Q: What are the two sequences?

A: The target, an acyl-CoA synthetase from Dyella, or possibly one domain of it: MREPRVLGVQSDGSTCTLDLHLPRELAWFAGHFRDFPVLPGVVQLQWALAFGARHLGTPEACRQLEMLKFQRLLRPEDRVQLHLIWHVERRRLQFAYRQGELEFASGRFAWSQDHD

The starting design, a 66-residue minibinder: MSEELKKFLKKYEDELSEPEVEFIKKFVEKNSGVSSNIIFKIFDAIIEAEKNGVEDIDIEAYLKEE

A model of the two together, with the target as the first chain:
Amino acid sequence: MREPRVLGVQSDGSTCTLDLHLPRELAWFAGHFRDFPVLPGVVQLQWALAFGARHLGTPEACRQLEMLKFQRLLRPEDRVQLHLIWHVERRRLQFAYRQGELEFASGRFAWSQDHD
Amino acid sequence: MSEELKKFLKKYEDELSEPEVEFIKKFVEKNSGVSSNIIFKIFDAIIEAEKNGVEDIDIEAYLKEE
Repeated sequence: MREPRVLGVQSDGSTCTLDLHLPRELAWFAGHFRDFPVLPGVVQLQWALAFGARHLGTPEACRQLEMLKFQRLLRPEDRVQLHLIWHVERRRLQFAYRQGELEFASGRFAWSQDHD
Repeated sequence: MSEELKKFLKKYEDELSEPEVEFIKKFVEKNSGVSSNIIFKIFDAIIEAEKNGVEDIDIEAYLKEE
């Protein structure tokens, strides 16, 4: 099992909120510290990119990462929402993993041709 | 594959799963204009937090020094 369990999806064309459950059986928890299983940060990035492409039609390849924060570790059996916001004109996909007001991770994928 | 990527993969060979290796290789290959140092800094910060059992981490400082 390499993907989270998606319990619900709400989308309005430029935003998407996914309600996720992280089953203990996820392959990502094996080998990531036997006594302290944690969801790898790179997997959180991979899911945000994949769900953005799937639900918002955003680019599959990231060119730049901005404002990346990992504030709280995601663990087996956690229930968390992934919030995605696609800023079409700026070509930015903002993501955040949250549980209510508790933020676990956030950041922004960027695609731009003209940055000074 | 770049020497930087080879060094990173060797450094974390015990912590990286095959899907993670595949993702990192594909990400670096497709995003050749993005500094791979950002990816390495993220992994370093997460690994350090995981090893120390820290619930809260802030890797923003690692990325703002780019």

Q: What is the site like?

A: It includes the target's hydrophobic V42 and L65, loop residues H32 and F33, and the stretch from M67 to L73. All structures and binding outcomes here are computed, not measured.

Q: What does I24V/N31P do to the binder?

A: The modelled interface deteriorates, with no reliable pose. In the starting design, helix 2's I24 grazes target V42, while loop residue N31 hydrogen-bonds to the backbone of target C62. Proline lacks that side-chain amide, a possible cause, though the edits come together.

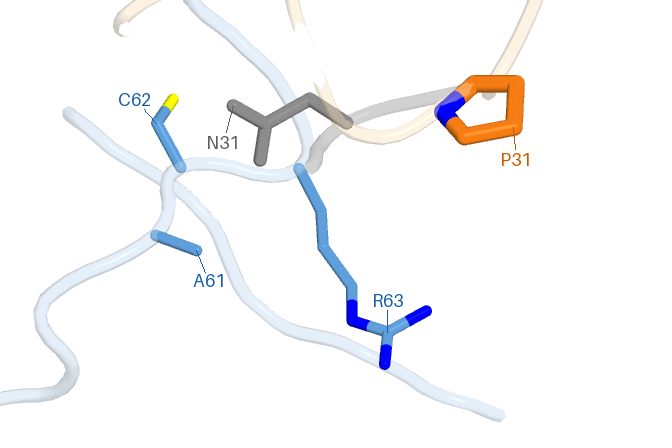
N31P overlaid on the earlier pose near target A61, C62 and R63, with the old side chain gray, the new orange and target residues blue. Throughout, dashed lines are the polar contacts of just the one model drawn; some don't hold up in repeat predictions, and the text doesn't count them.

Q: And I42V/I47V, in helix 3?

A: The prediction holds level, so the start remains the running best. Binder V42 keeps target L68 and adds F70, and V47 rests against target F33, previously only brushed. Smaller hydrophobic side chains seem tolerated.

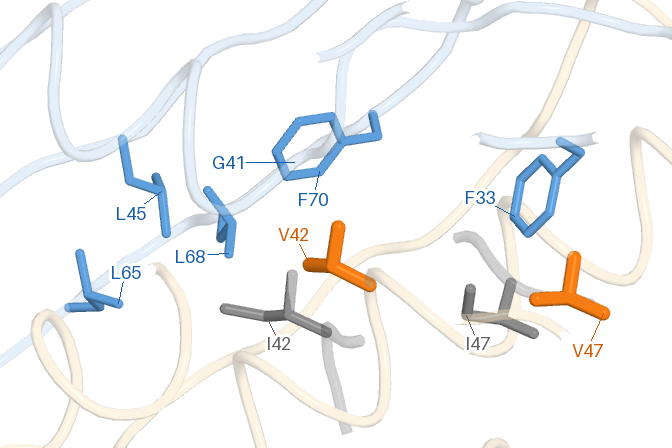
I42V/I47V with target F33, L68 and F70.

Q: How does E20I/V34I fare?

A: The modelled interface improves, making this the running best. In helix 2, I20 gives up glutamate's hydrogen bond to target H32 and contact with V42, lying against W28, H32 and P40. Loop residue I34 adds target C62 to its R63 contact. Nonpolar bulk plausibly suits both spots, but neither edit can be credited alone.

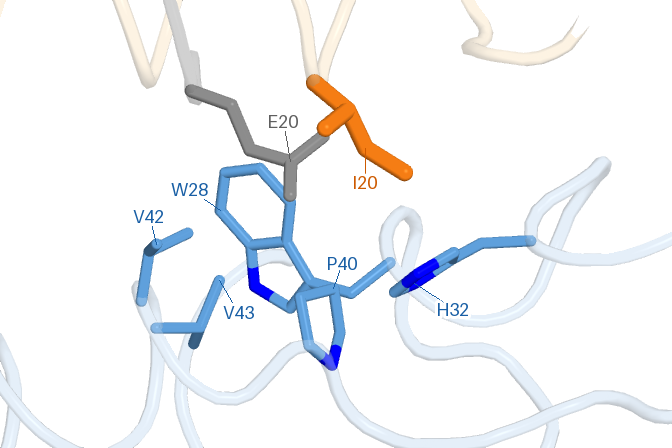
E20I among target W28, H32, P40 and V42.

Q: What about the loop edits G33D/V54A?

A: Little changes in the model, and neither is kept. Before and after, binder position 33 only skims target R63, and 54 skims L73. The aspartate forms no salt bridge.

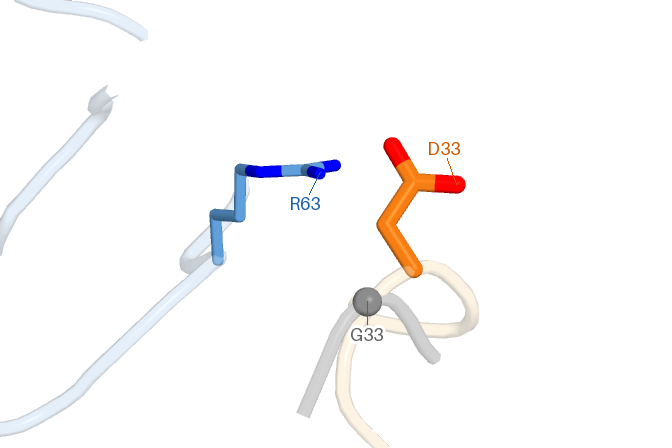
G33D beside target R63.

Q: What comes of F27W/E50Y?

A: This mutant's modelled interface deteriorates. In helix 2, W27 goes from phenylalanine's faint contact with target Q46 to a hydrogen bond, also meeting V42 and L45. In helix 3, Y50 touches target F33 and F36 but loses glutamate's hydrogen bonds to H32 and the G41 backbone. The pose shifts, and binder I46 leaves target G41 and F70. These losses may outweigh the gains.

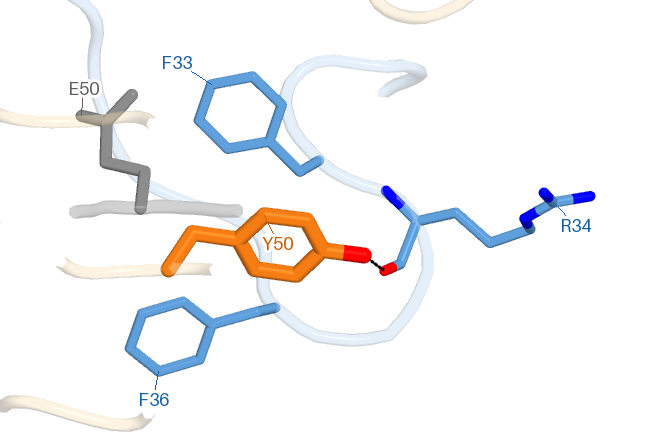
E50Y near target F33 and F36, with the old binder overlaid on the new pose.

Q: And L16Y/L63F?

A: The modelled interface deteriorates, leaving the binder's placement uncertain. In the running best, loop residue L16 hardly reaches target H32, while helix 4's L63 sits against target L65 and L68. Either ring might be too bulky.

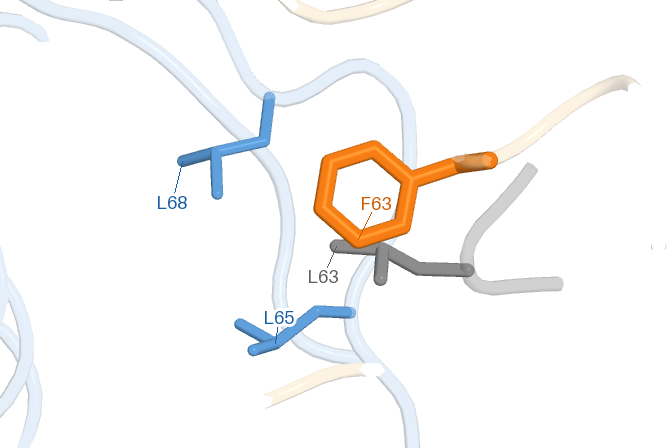
L63F superimposed on the earlier pose, by target L65 and L68.

Q: What does I59W do in helix 4?

A: The predicted outcome is much the same, and isoleucine stays. Tryptophan extends the contact from target F70 to L68 and K69 and hydrogen-bonds to F70's backbone. Binder I57 loses its own bond to that backbone, perhaps cancelling the benefit.

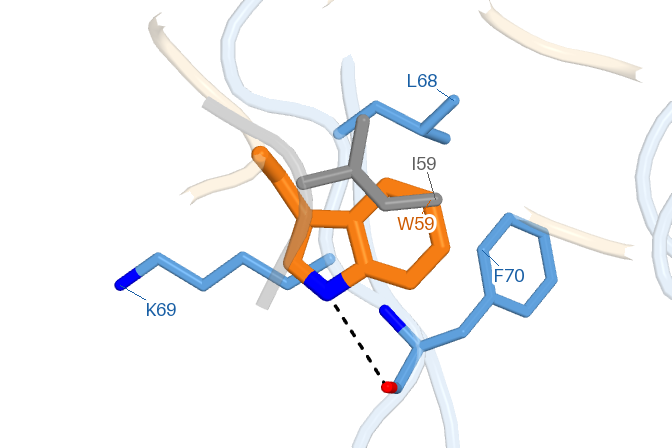
I59W with target L68, K69 and F70.

Q: How about E15Y/I42L?

A: Here the modelled interface deteriorates, and no dependable pose emerges. Helix 1's E15 had only brushed target G31 and F33, while binder I42 lay against target L65 and L68. Since valine was tolerated at 42, leucine's different branching could matter, but so could the tyrosine.

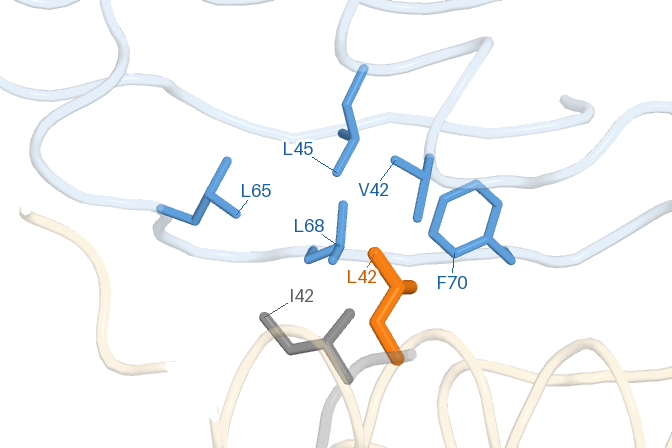
I42L among target L65, L68 and F70.

Q: What happens with F43K, in helix 3?

A: The modelled interface deteriorates sharply, with no credible pose. Binder F43 had covered target V42. Lysine brings a charge to that nonpolar contact and may also disturb the binder's own packing.

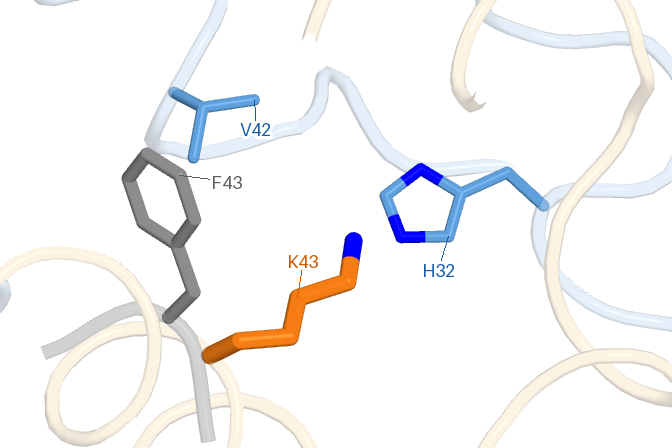
F43K placed on the earlier pose, near target H32 and V42.

Q: And E15V/E50N?

A: By a wide margin, the modelled interface deteriorates, and the pose is unresolved. Binder E15 is peripheral, whereas E50 touches target F33, V38, P40 and L73 besides bonding to H32 and G41. Shorter, neutral asparagine may not reach those partners, though valine's share is unknown.

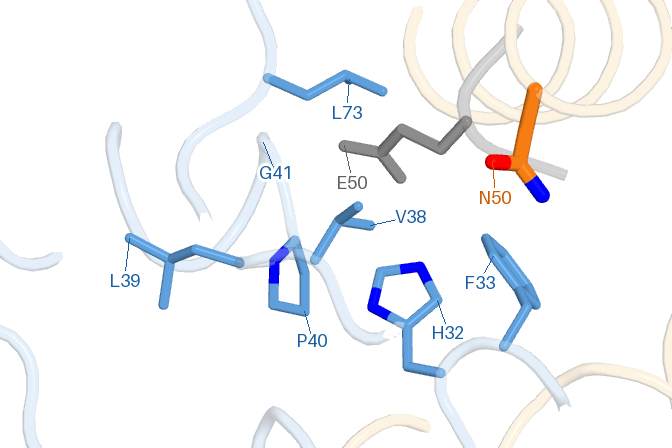
E50N overlaid on the earlier pose, with target H32, F33, P40 and G41.

Q: What of L16A/E50Y?

A: The modelled interface deteriorates severely, without a trustworthy pose. Alanine shortens a binder residue that scarcely meets target H32, and tyrosine removes E50's carboxylate. The recurring setbacks suggest that this glutamate matters, although it is never changed alone.

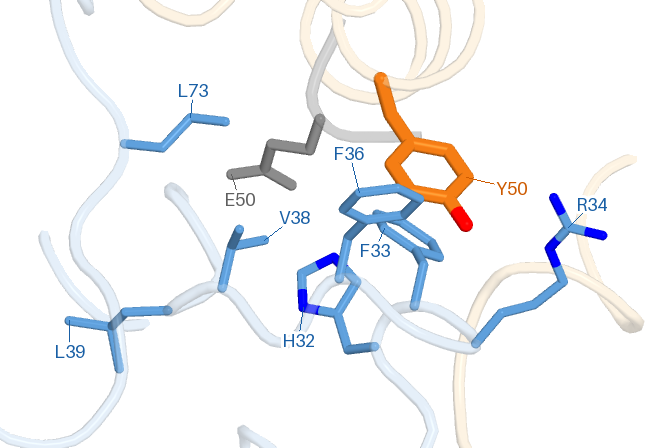
E50Y set on the earlier pose, near target H32, F33 and V38.

Q: How does N31D/I34V turn out?

A: Again the modelled interface deteriorates greatly, with no settled placement. Binder I34 had rested on target C62 and R63, and N31 had bonded to C62's backbone. Valine was workable in the starting design, so suspicion leans toward aspartate, which normally cannot donate a side-chain hydrogen bond.

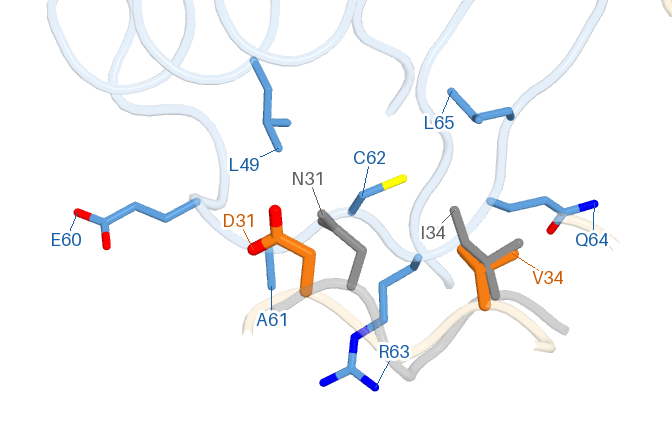
I34V/N31D near target A61, C62 and R63.

Q: What does I46Q do in helix 3?

A: It leaves the prediction about even and is not kept. Glutamine trades packing against target G41 and F70 for hydrogen bonds to H32 and the L39 and G41 backbones. Binder E50 loses its H32 bond, so polar partners seem partly just to be exchanged.

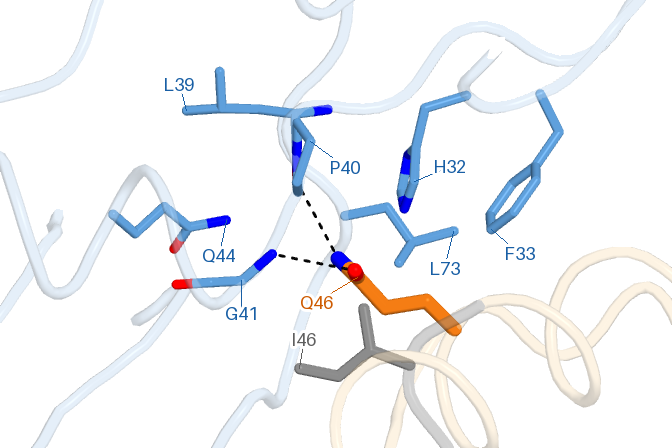
I46Q with target H32, L39 and G41, the old binder superimposed on the new pose.

Q: And the loop edit E55L?

A: The modelled interface is essentially as good as before, so glutamate stays. Leucine lies along target F70 to L73 but gives up a salt bridge and backbone bond with R72, while binder D56 loses its backbone bond to target Q71. Packing apparently offsets the polar losses.

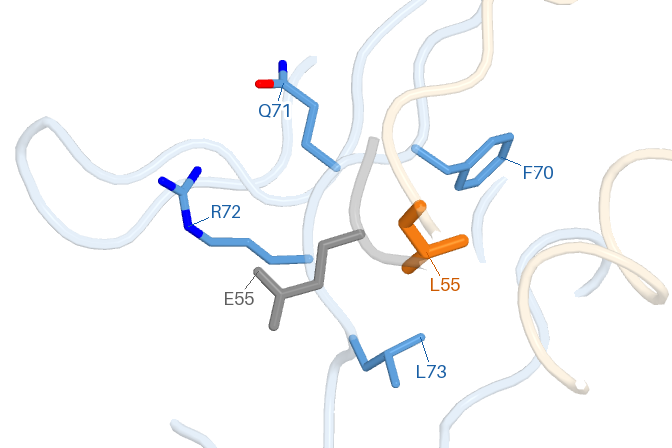
E55L along target F70 to L73, with the old binder overlaid on the new pose.

Q: What about E15D/D56N?

A: The modelled interface improves, and this mutant becomes the running best. Binder D15 remains marginal, skimming target G31, H32 and F33. Loop residue N56 keeps the backbone bond to target Q71 and adds one to F70. Better backbone pairing may explain the gain, but the edits are not separated.

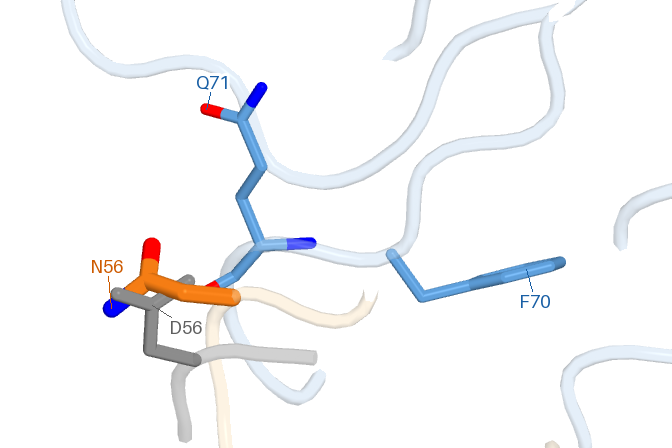
D56N beside target F70 and Q71.

Q: What does I57L do in that loop?

A: The modelled interface improves greatly, giving a new running best. Leucine retains the backbone bond to target F70 and now also packs against that residue. Binder D58 gains a salt bridge to target K69. Moving the side-chain branch outward may let the loop settle more snugly.

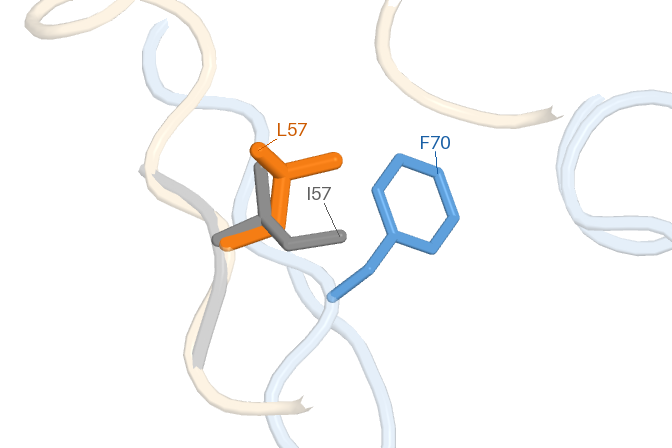
I57L next to target F70.

Q: Which design is best overall?

A: The one carrying E15D/E20I/V34I/D56N/I57L, whose confidently modelled interface is far better than the start's: MSEELKKFLKKYEDDLSEPIVEFIKKFVEKNSGISSNIIFKIFDAIIEAEKNGVENLDIEAYLKEE

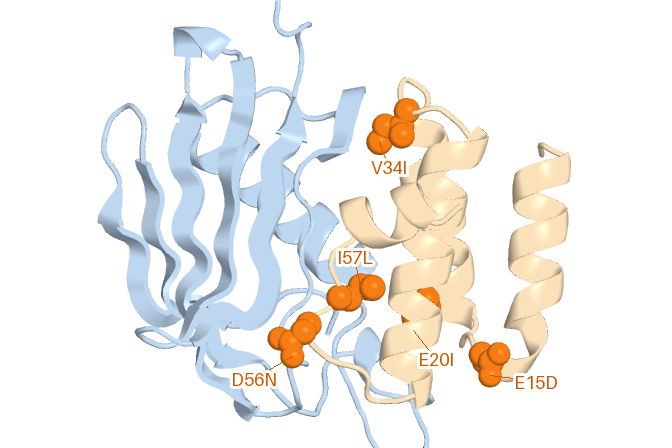
The final complex, target pale blue and binder pale orange, with side chains that differ from the start as orange spheres.

Q: What does this target want from a binder?

A: The predictions favor backbone pairing along target M67 to Q71, with binder N56, L57 against target F70, and D58 opposite target K69. They favor hydrophobic side chains at binder 20, against target H32 and P40; at 23 and 43, over target V42; and at 34 and 42, by target L65. Binder N31 and E50 appear to serve as polar anchors to the target's C62 and G41 backbones. Binder positions 46, 55 and 59 accept other chemistry without predicted gain.

The predictions argue against lysine at binder 43 and, less certainly because those edits are paired, against replacing N31 or E50 or adding aromatic bulk at 15, 16 or 63.